The target is an anti-sigma factor antagonist.

Target sequence: MDLSLSTRNVSGAGGDRTVVEVGGEIDVYTAPKLREQLVELVNDGSYHLVVDMEGVDFLDSTGLGVLVGGLKRVRAHEGSLRLVCNQERILKIFRITGLTKVFPIHQSVDEAVNAVD

Starting nanobody, numbered sequentially along its chain: EVQLVESGGGLVQPGGSLRLSCAASGRTSSIYVMAWYRQAPGKGRELVAGIFRNGSTNYADSVKGRFTISRDNAKNTLYLQMNSLRPEDTAVYYCAADYLEFTSGLLYNEEVYEYWGQGTLVTVSS

Predicted starting complex, target first:
């Protein structure tokens, strides 16, 4: 069970965003690492996040809860959290839980950082 | 922006009944889902029941048939009618609410709820 995380700052049409690149499996065993990363970013003042899930192989309800928690953390600072996902298997999880109405989901990082609200 | 205050807890004998209330105030029109959670001594919080804006409900298996969740939109109040109480129902009961339009699959994930009450204690004992 592996989760890889890395971050970078990217400038786009809507301003600067922090991109969190996620690879591997997001489940009960690995989701705490993602939560800690999102908490740390917000505590350090990064309120506009893009979570790049193109490398995610598995996502369960614990992982979804972490993403919702991250969204609420940035919204408390009038920020935003956008998702990048182009895998139909993972996108279906967001559809069946109703979270496609909650998260802006984009097909690529370029799309996510250049989207306007 | 939303405050939740629970009431109605107390000491009751096994087999008895209690009705819990949760009064919501503030920006209550934004609330999509409300739920009751409980936390027994030494345990984590667990979902008891949830109710969505459209009136659909969901119950933990341990309480099905004994507990009924309901909501009075005019009074902004959530209720939990607890019948046939057992010692294992002893816990602090919490009201929770959220504005995101998620489905029943996330009701069990306490991390998704933004608003929480301070809890009301229910003790079921002889």
């Amino acid at each position: 069970m592996d989760l890889s995380l890395s971050t970078r700052n990217v400038s786009g049409a809507g301003g600067d965003r922090t991109v969190v690149e996620v690879g591997g499996e997001i489940d009960v065993y690995t989701a705490p690492k993602l939560r800690e990363q999102l908490v740390e970013l917000v505590n350090d003042g990064s309120y506009h996040l893009v979570v790049d899930m193109e490398g995610v192989d598995f996502l369960d309800s614990t992982g979804l809860g972490v993403l919702v928690g991250g969204l609420k953390r940035v919204r408390a600072h009038e920020g935003s959290l956008r998702l990048v996902c182009n895998q139909e298997r993972i996108l279906k999880i967001f559809r069946i839980t109703g979270l496609t109405k909650v998260f802006p989901i984009h097909q690529s990082v370029d799309e996510a950082v250049n989207a306007v609200d | 922006e939303v405050q939740l205050v629970e009431s109605g807890g107390g000491l009751v004998q096994p087999g008895g009944s209690l009705r819990l209330s949760c009064a919501a105030s503030g920006r209550t029109s934004s609330i999509y889902v409300m739920a009751w959670y409980r936390q027994a001594p030494g345990k984590g919080r667990e979902l008891v029941a949830g109710i969505f804006r459209n009136g659909s409900t969901n119950y933990a298996d341990s309480v099905k048939g004994r507990f009924t969740i309901s909501r009075d939109n005019a009074k902004n109040t959530l209720y939990l009618q607890m019948n046939s109480l057992r010692p294992e129902d002893t816990a602090v009961y919490y009201c929770a609410a959220d504005y995101l339009e998620f489905t029943s699959g996330l009701l069990y994930n306490e991390e998704v709820y933004e608003y929480w009450g301070q809890g009301t204690l229910v003790t079921v004992s002889s």

All structures and binding outcomes here come from computation, not measurement.

Imagine a binder that differs from the starting design only by Y99N, in its CDR3 loop. The start cannot be placed reliably on the target, so Tyr99 has no known partners. How would the affinity compare?

Result: Predicted affinity is lower, and the start remains the best design so far. The variant cannot be placed either, so no contact explains the loss.

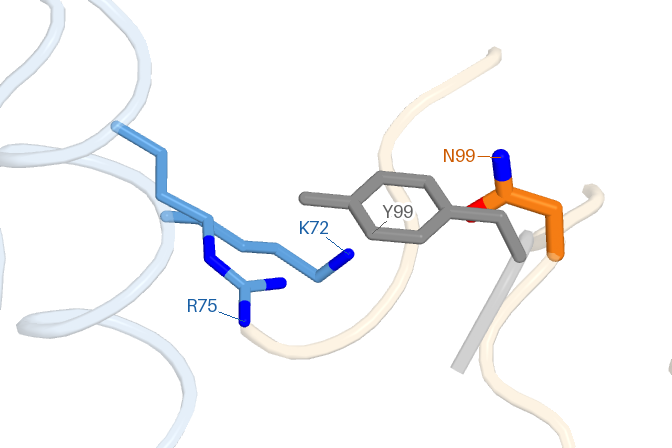
Y99N near target Lys72 and Arg75, with the old side chain gray, the new one orange and target residues blue. Each close-up shows one of several predicted models, with close polar atoms joined by dashes; the description keeps to bonds found in a majority of the models.

Does Y99T, replacing the same unplaced tyrosine, make the binder stick better?

Result: No, it makes predicted binding worse, and Tyr99 stays. The binding arrangement is still too uncertain to suggest why.

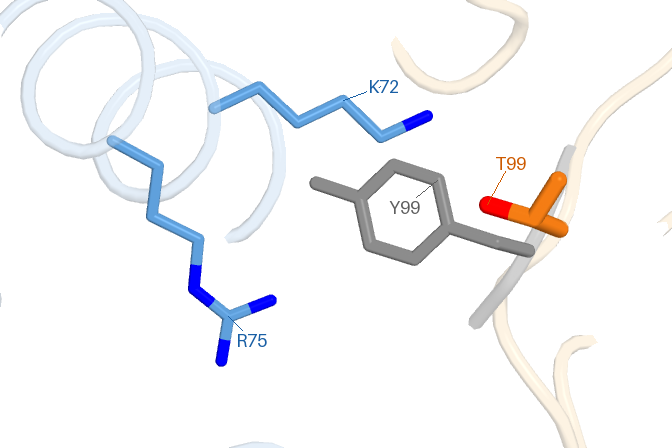
Y99T near target Lys72 and Arg75.

What would you expect N109Q to do to the strength of binding? Binder Asn109, also in CDR3, has no contacts that can be trusted.

Result: It is predicted to strengthen binding greatly, and the change is kept. The binder now takes a well-defined position, with Gln109 resting against target Ser61 and hydrogen-bonding to it. The extra methylene probably brings the amide within reach of the serine.

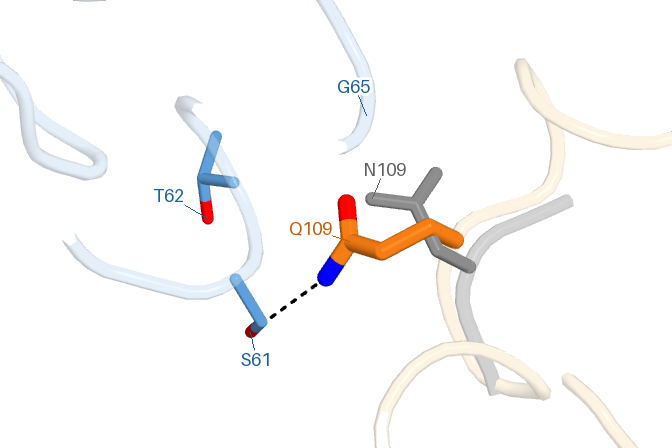
N109Q with target Ser61, Thr62 and Gly65.

Binder Leu106 lies against target Ser61, Leu64 and Leu99. How would a version with L106M compare with the best design so far?

Result: Its predicted affinity is far lower, so this step is not carried forward. The binder no longer settles convincingly on the target. In this design, a flexible methionine may anchor the loop less well than a branched leucine.

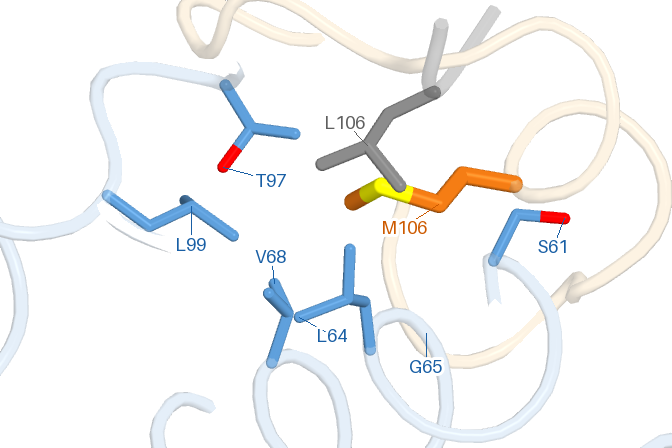
L106M with target Ser61, Leu64, Thr97 and Leu99.

Binder Glu114 leans on target Lys72. Does E114S help the binder hold on?

Result: Yes, it improves predicted binding and is kept. Ser114 hydrogen-bonds to target Lys72, and binder Thr103 gains a hydrogen bond to the backbone of target Thr97. A short hydroxyl side chain may suit this spot better than a long acid, even beside a positive charge.

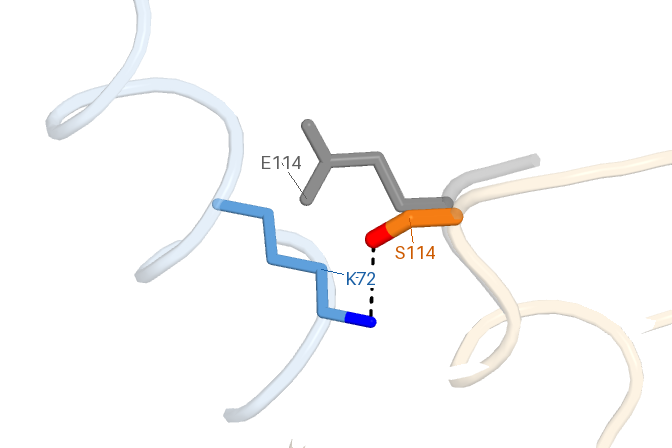
E114S beside target Lys72.

Binder Gly105 only grazes target Ser61. What, if anything, should G105L do to binding?

Result: Probably strengthen it, according to the prediction, and the change is carried forward. Leu105 rests on target Ile96 and Thr97, and binder Glu111 now meets target Val66, although binder Thr103 loses its newly gained hydrogen bond. Covering nonpolar surface that glycine could not reach likely outweighs that loss.

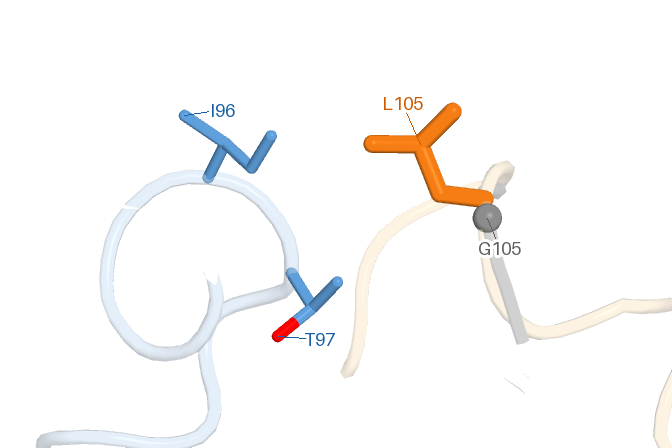
G105L with target Ile96 and Thr97.

Binder Leu106 now touches target Ser61, Leu64, Thr97 and Leu99. Imagine L106M in this setting: how would the affinity compare?

Result: Predicted affinity is higher, and Met106 joins the best design so far. It touches the same residues, so the contacts alone do not explain the gain. This change did great harm before Ser114 and Leu105 were present, which suggests that methionine fits only once the surrounding loop is better supported.

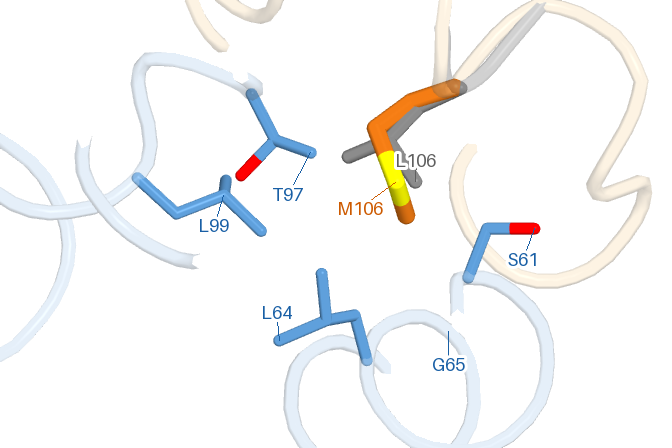
L106M with target Ser61, Leu64, Gly65, Thr97 and Leu99.

Binder Val112 sits against target Val68, and its backbone hydrogen-bonds to target Lys72. Does V112W make the binder stick better?

Result: No, predicted binding is much worse, and valine stays. The variant has no dependable placement on the target. The large indole probably cannot fit where a compact valine lies close to the target helix.

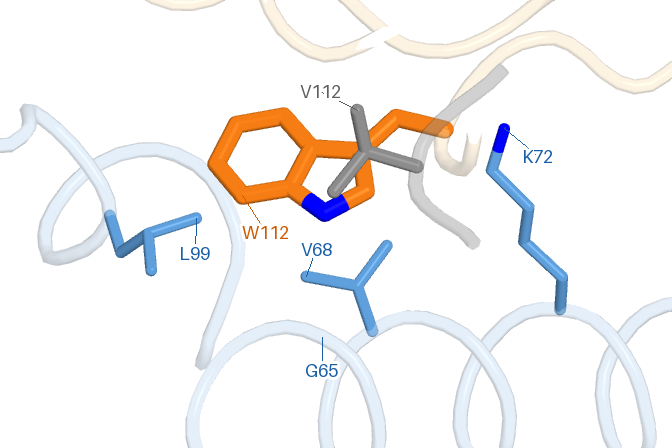
V112W with target Gly65, Val68, Lys72 and Leu99.

Binder Thr103 hydrogen-bonds to the backbone of target Ile96 and rests on target Thr97, with which it shares a backbone-to-backbone hydrogen bond. What would you expect from T103Y?

Result: Much weaker binding is predicted, so threonine is retained. Tyr103 keeps the contacts with target Thr97, reaches target Gly98 and hydrogen-bonds to target Lys101. However, the bond to Ile96 disappears, binder Leu105 leaves target Ile96, and binder Met106 leaves target Ser61. The ring seems to win its new contacts by displacing its neighbors.

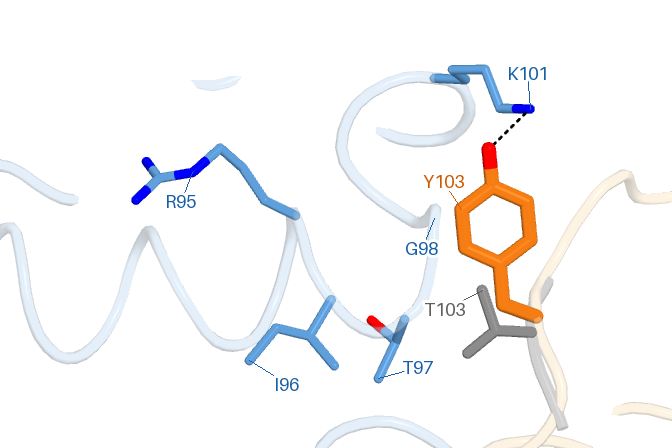
T103Y with target Ile96, Thr97, Gly98 and Lys101.

Binder Ser114 hydrogen-bonds to target Lys72. How would the affinity compare if S114M were the only difference?

Result: Computed affinity is far lower, and serine stays. Met114 scarcely reaches the lysine. The likely cost is the hydrogen bond, which a long, largely nonpolar side chain is poorly suited to replace.

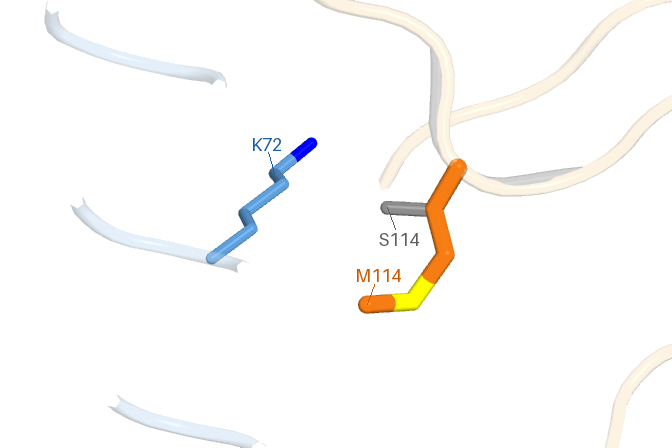
S114M beside target Lys72.

In the best design so far, binder Tyr99 lies against target Lys72. Does Y99V improve its grip?

Result: No, predicted binding stays roughly where it was, and the change is not adopted. Val99 makes no lasting contact with the target, which suggests that the tyrosine's contact contributes little here.

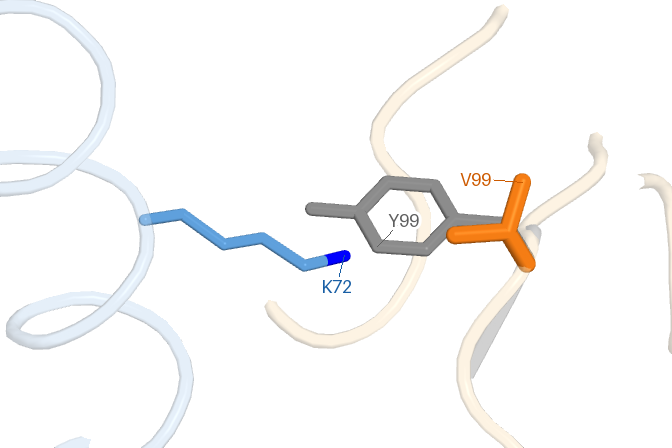
Y99V near target Lys72.

What might Y99S do, putting a small polar side chain in place of the ring that touches target Lys72?

Result: Probably very little, as modelled binding is about the same. Tyr99 stays. Ser99 has no consistent target partner, so this design appears to need neither bulk nor nonpolar character at that position.

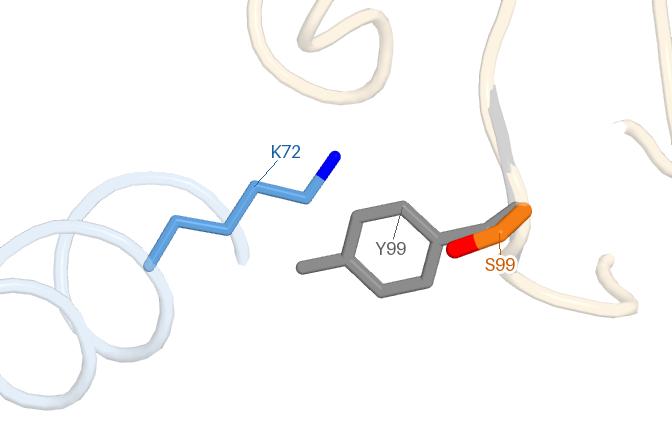
Y99S near target Lys72.

Imagine S114D, which swaps the serine hydrogen-bonded to target Lys72 for a short acid. How would the affinity compare?

Result: Predicted affinity is far lower, and Ser114 is retained. Asp114 lies against the lysine and forms a salt bridge with it, but binder Glu111 loses its salt bridge to target Arg73. The added charge may upset the surrounding network of ion pairs, which would also fit serine's advantage over glutamate.

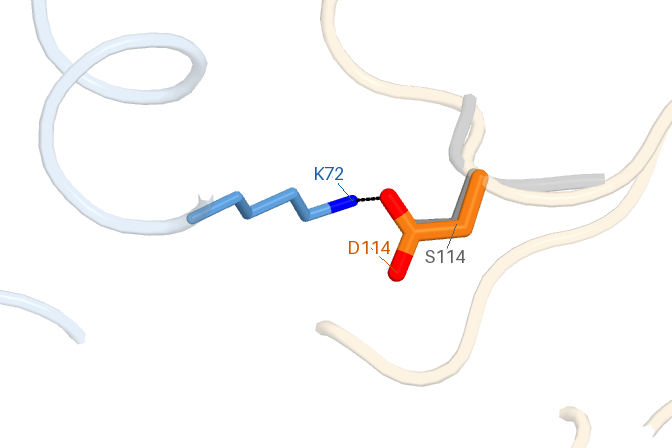
S114D beside target Lys72.

Binder Phe102 only brushes target Thr97 and Leu99. Does F102N make the binder stick better?

Result: No, it makes predicted binding far worse, so phenylalanine stays. The variant cannot be positioned with any certainty. Such light contacts do not account for so large a loss; the ring may instead help hold CDR3 in shape.

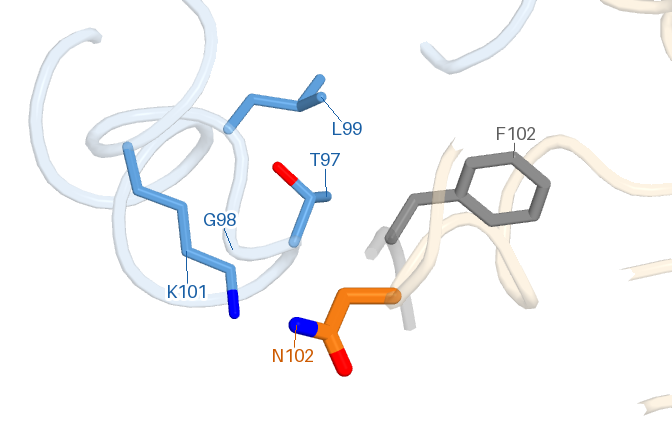
F102N with target Thr97, Gly98, Leu99 and Lys101.

Binder Asp98 forms a salt bridge with target Lys72. What would you expect D98G to do to the strength of binding?

Result: It is predicted to weaken binding sharply, and Asp98 is kept. No reliable binding arrangement remains. Glycine removes the charge and frees the backbone near the base of the loop, and either effect could be responsible.

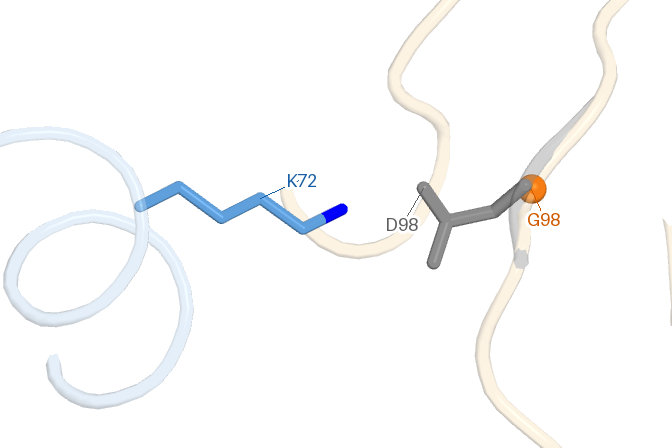
D98G near target Lys72, with the variant laid onto the earlier design's pose.

Suppose Y99H replaces the tyrosine resting on target Lys72 with a smaller, more polar ring. How would the affinity compare?

Result: Predicted affinity is comparable, and the best design so far stands. Like valine and serine, His99 holds no steady contact with the target. The position seems tolerant in this design, although asparagine and threonine both fared worse in the starting one.

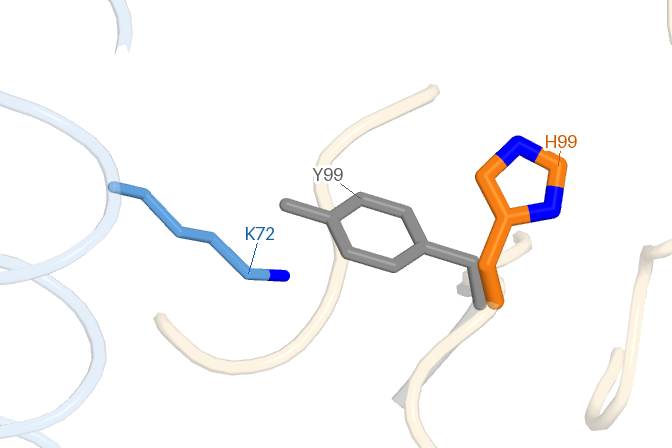
Y99H near target Lys72.

Which design ranks best overall? It is the one carrying N109Q, E114S, G105L and L106M, predicted to bind far better than the start, with a confidently modelled interface.

Its sequence: EVQLVESGGGLVQPGGSLRLSCAASGRTSSIYVMAWYRQAPGKGRELVAGIFRNGSTNYADSVKGRFTISRDNAKNTLYLQMNSLRPEDTAVYYCAADYLEFTSLMLYQEEVYSYWGQGTLVTVSS

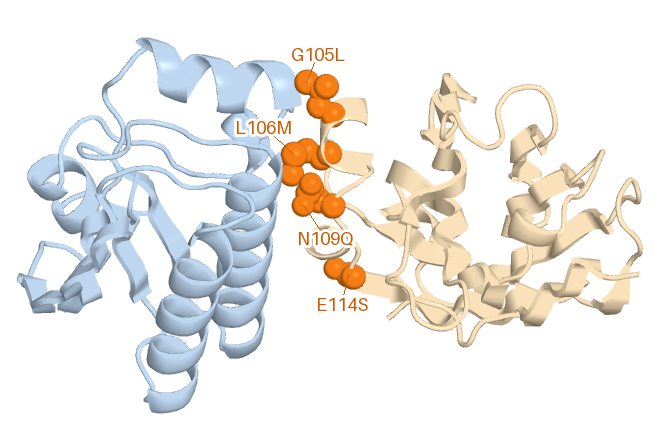
The whole final complex, with the target pale blue, the binder pale orange and side chains that differ from the start as orange spheres.

What does this target want from a binder? The predictions favor a CDR3 loop that lays moderately sized nonpolar side chains across a mostly helical surface. Binder Leu105 covers target Ile96 and Thr97, while binder Met106 meets target Ser61, Leu64, Thr97 and Leu99, though methionine was favored only after Leu105 and Ser114 were in place. The binder's compact Val112 fits against target Val68, and its Leu100, never varied, touches target Lys72 and Val102.

They also favor polar groups of the proper reach: glutamine at binder position 109 for target Ser61, threonine at 103 for the backbone of target Ile96, and aspartate at 98 with serine at 114 for target Lys72. Untested salt bridges join binder Glu101 to target Lys101, and binder Glu111 to target Arg35 and Arg73.

Within the binder, position 99 accepts several side chains once the rest of the interface is established. The predictions argue against large aromatics at 103 or 112, an acid or methionine at 114, and giving up Asp98 or the ring of Phe102, however lightly that ring touches the target.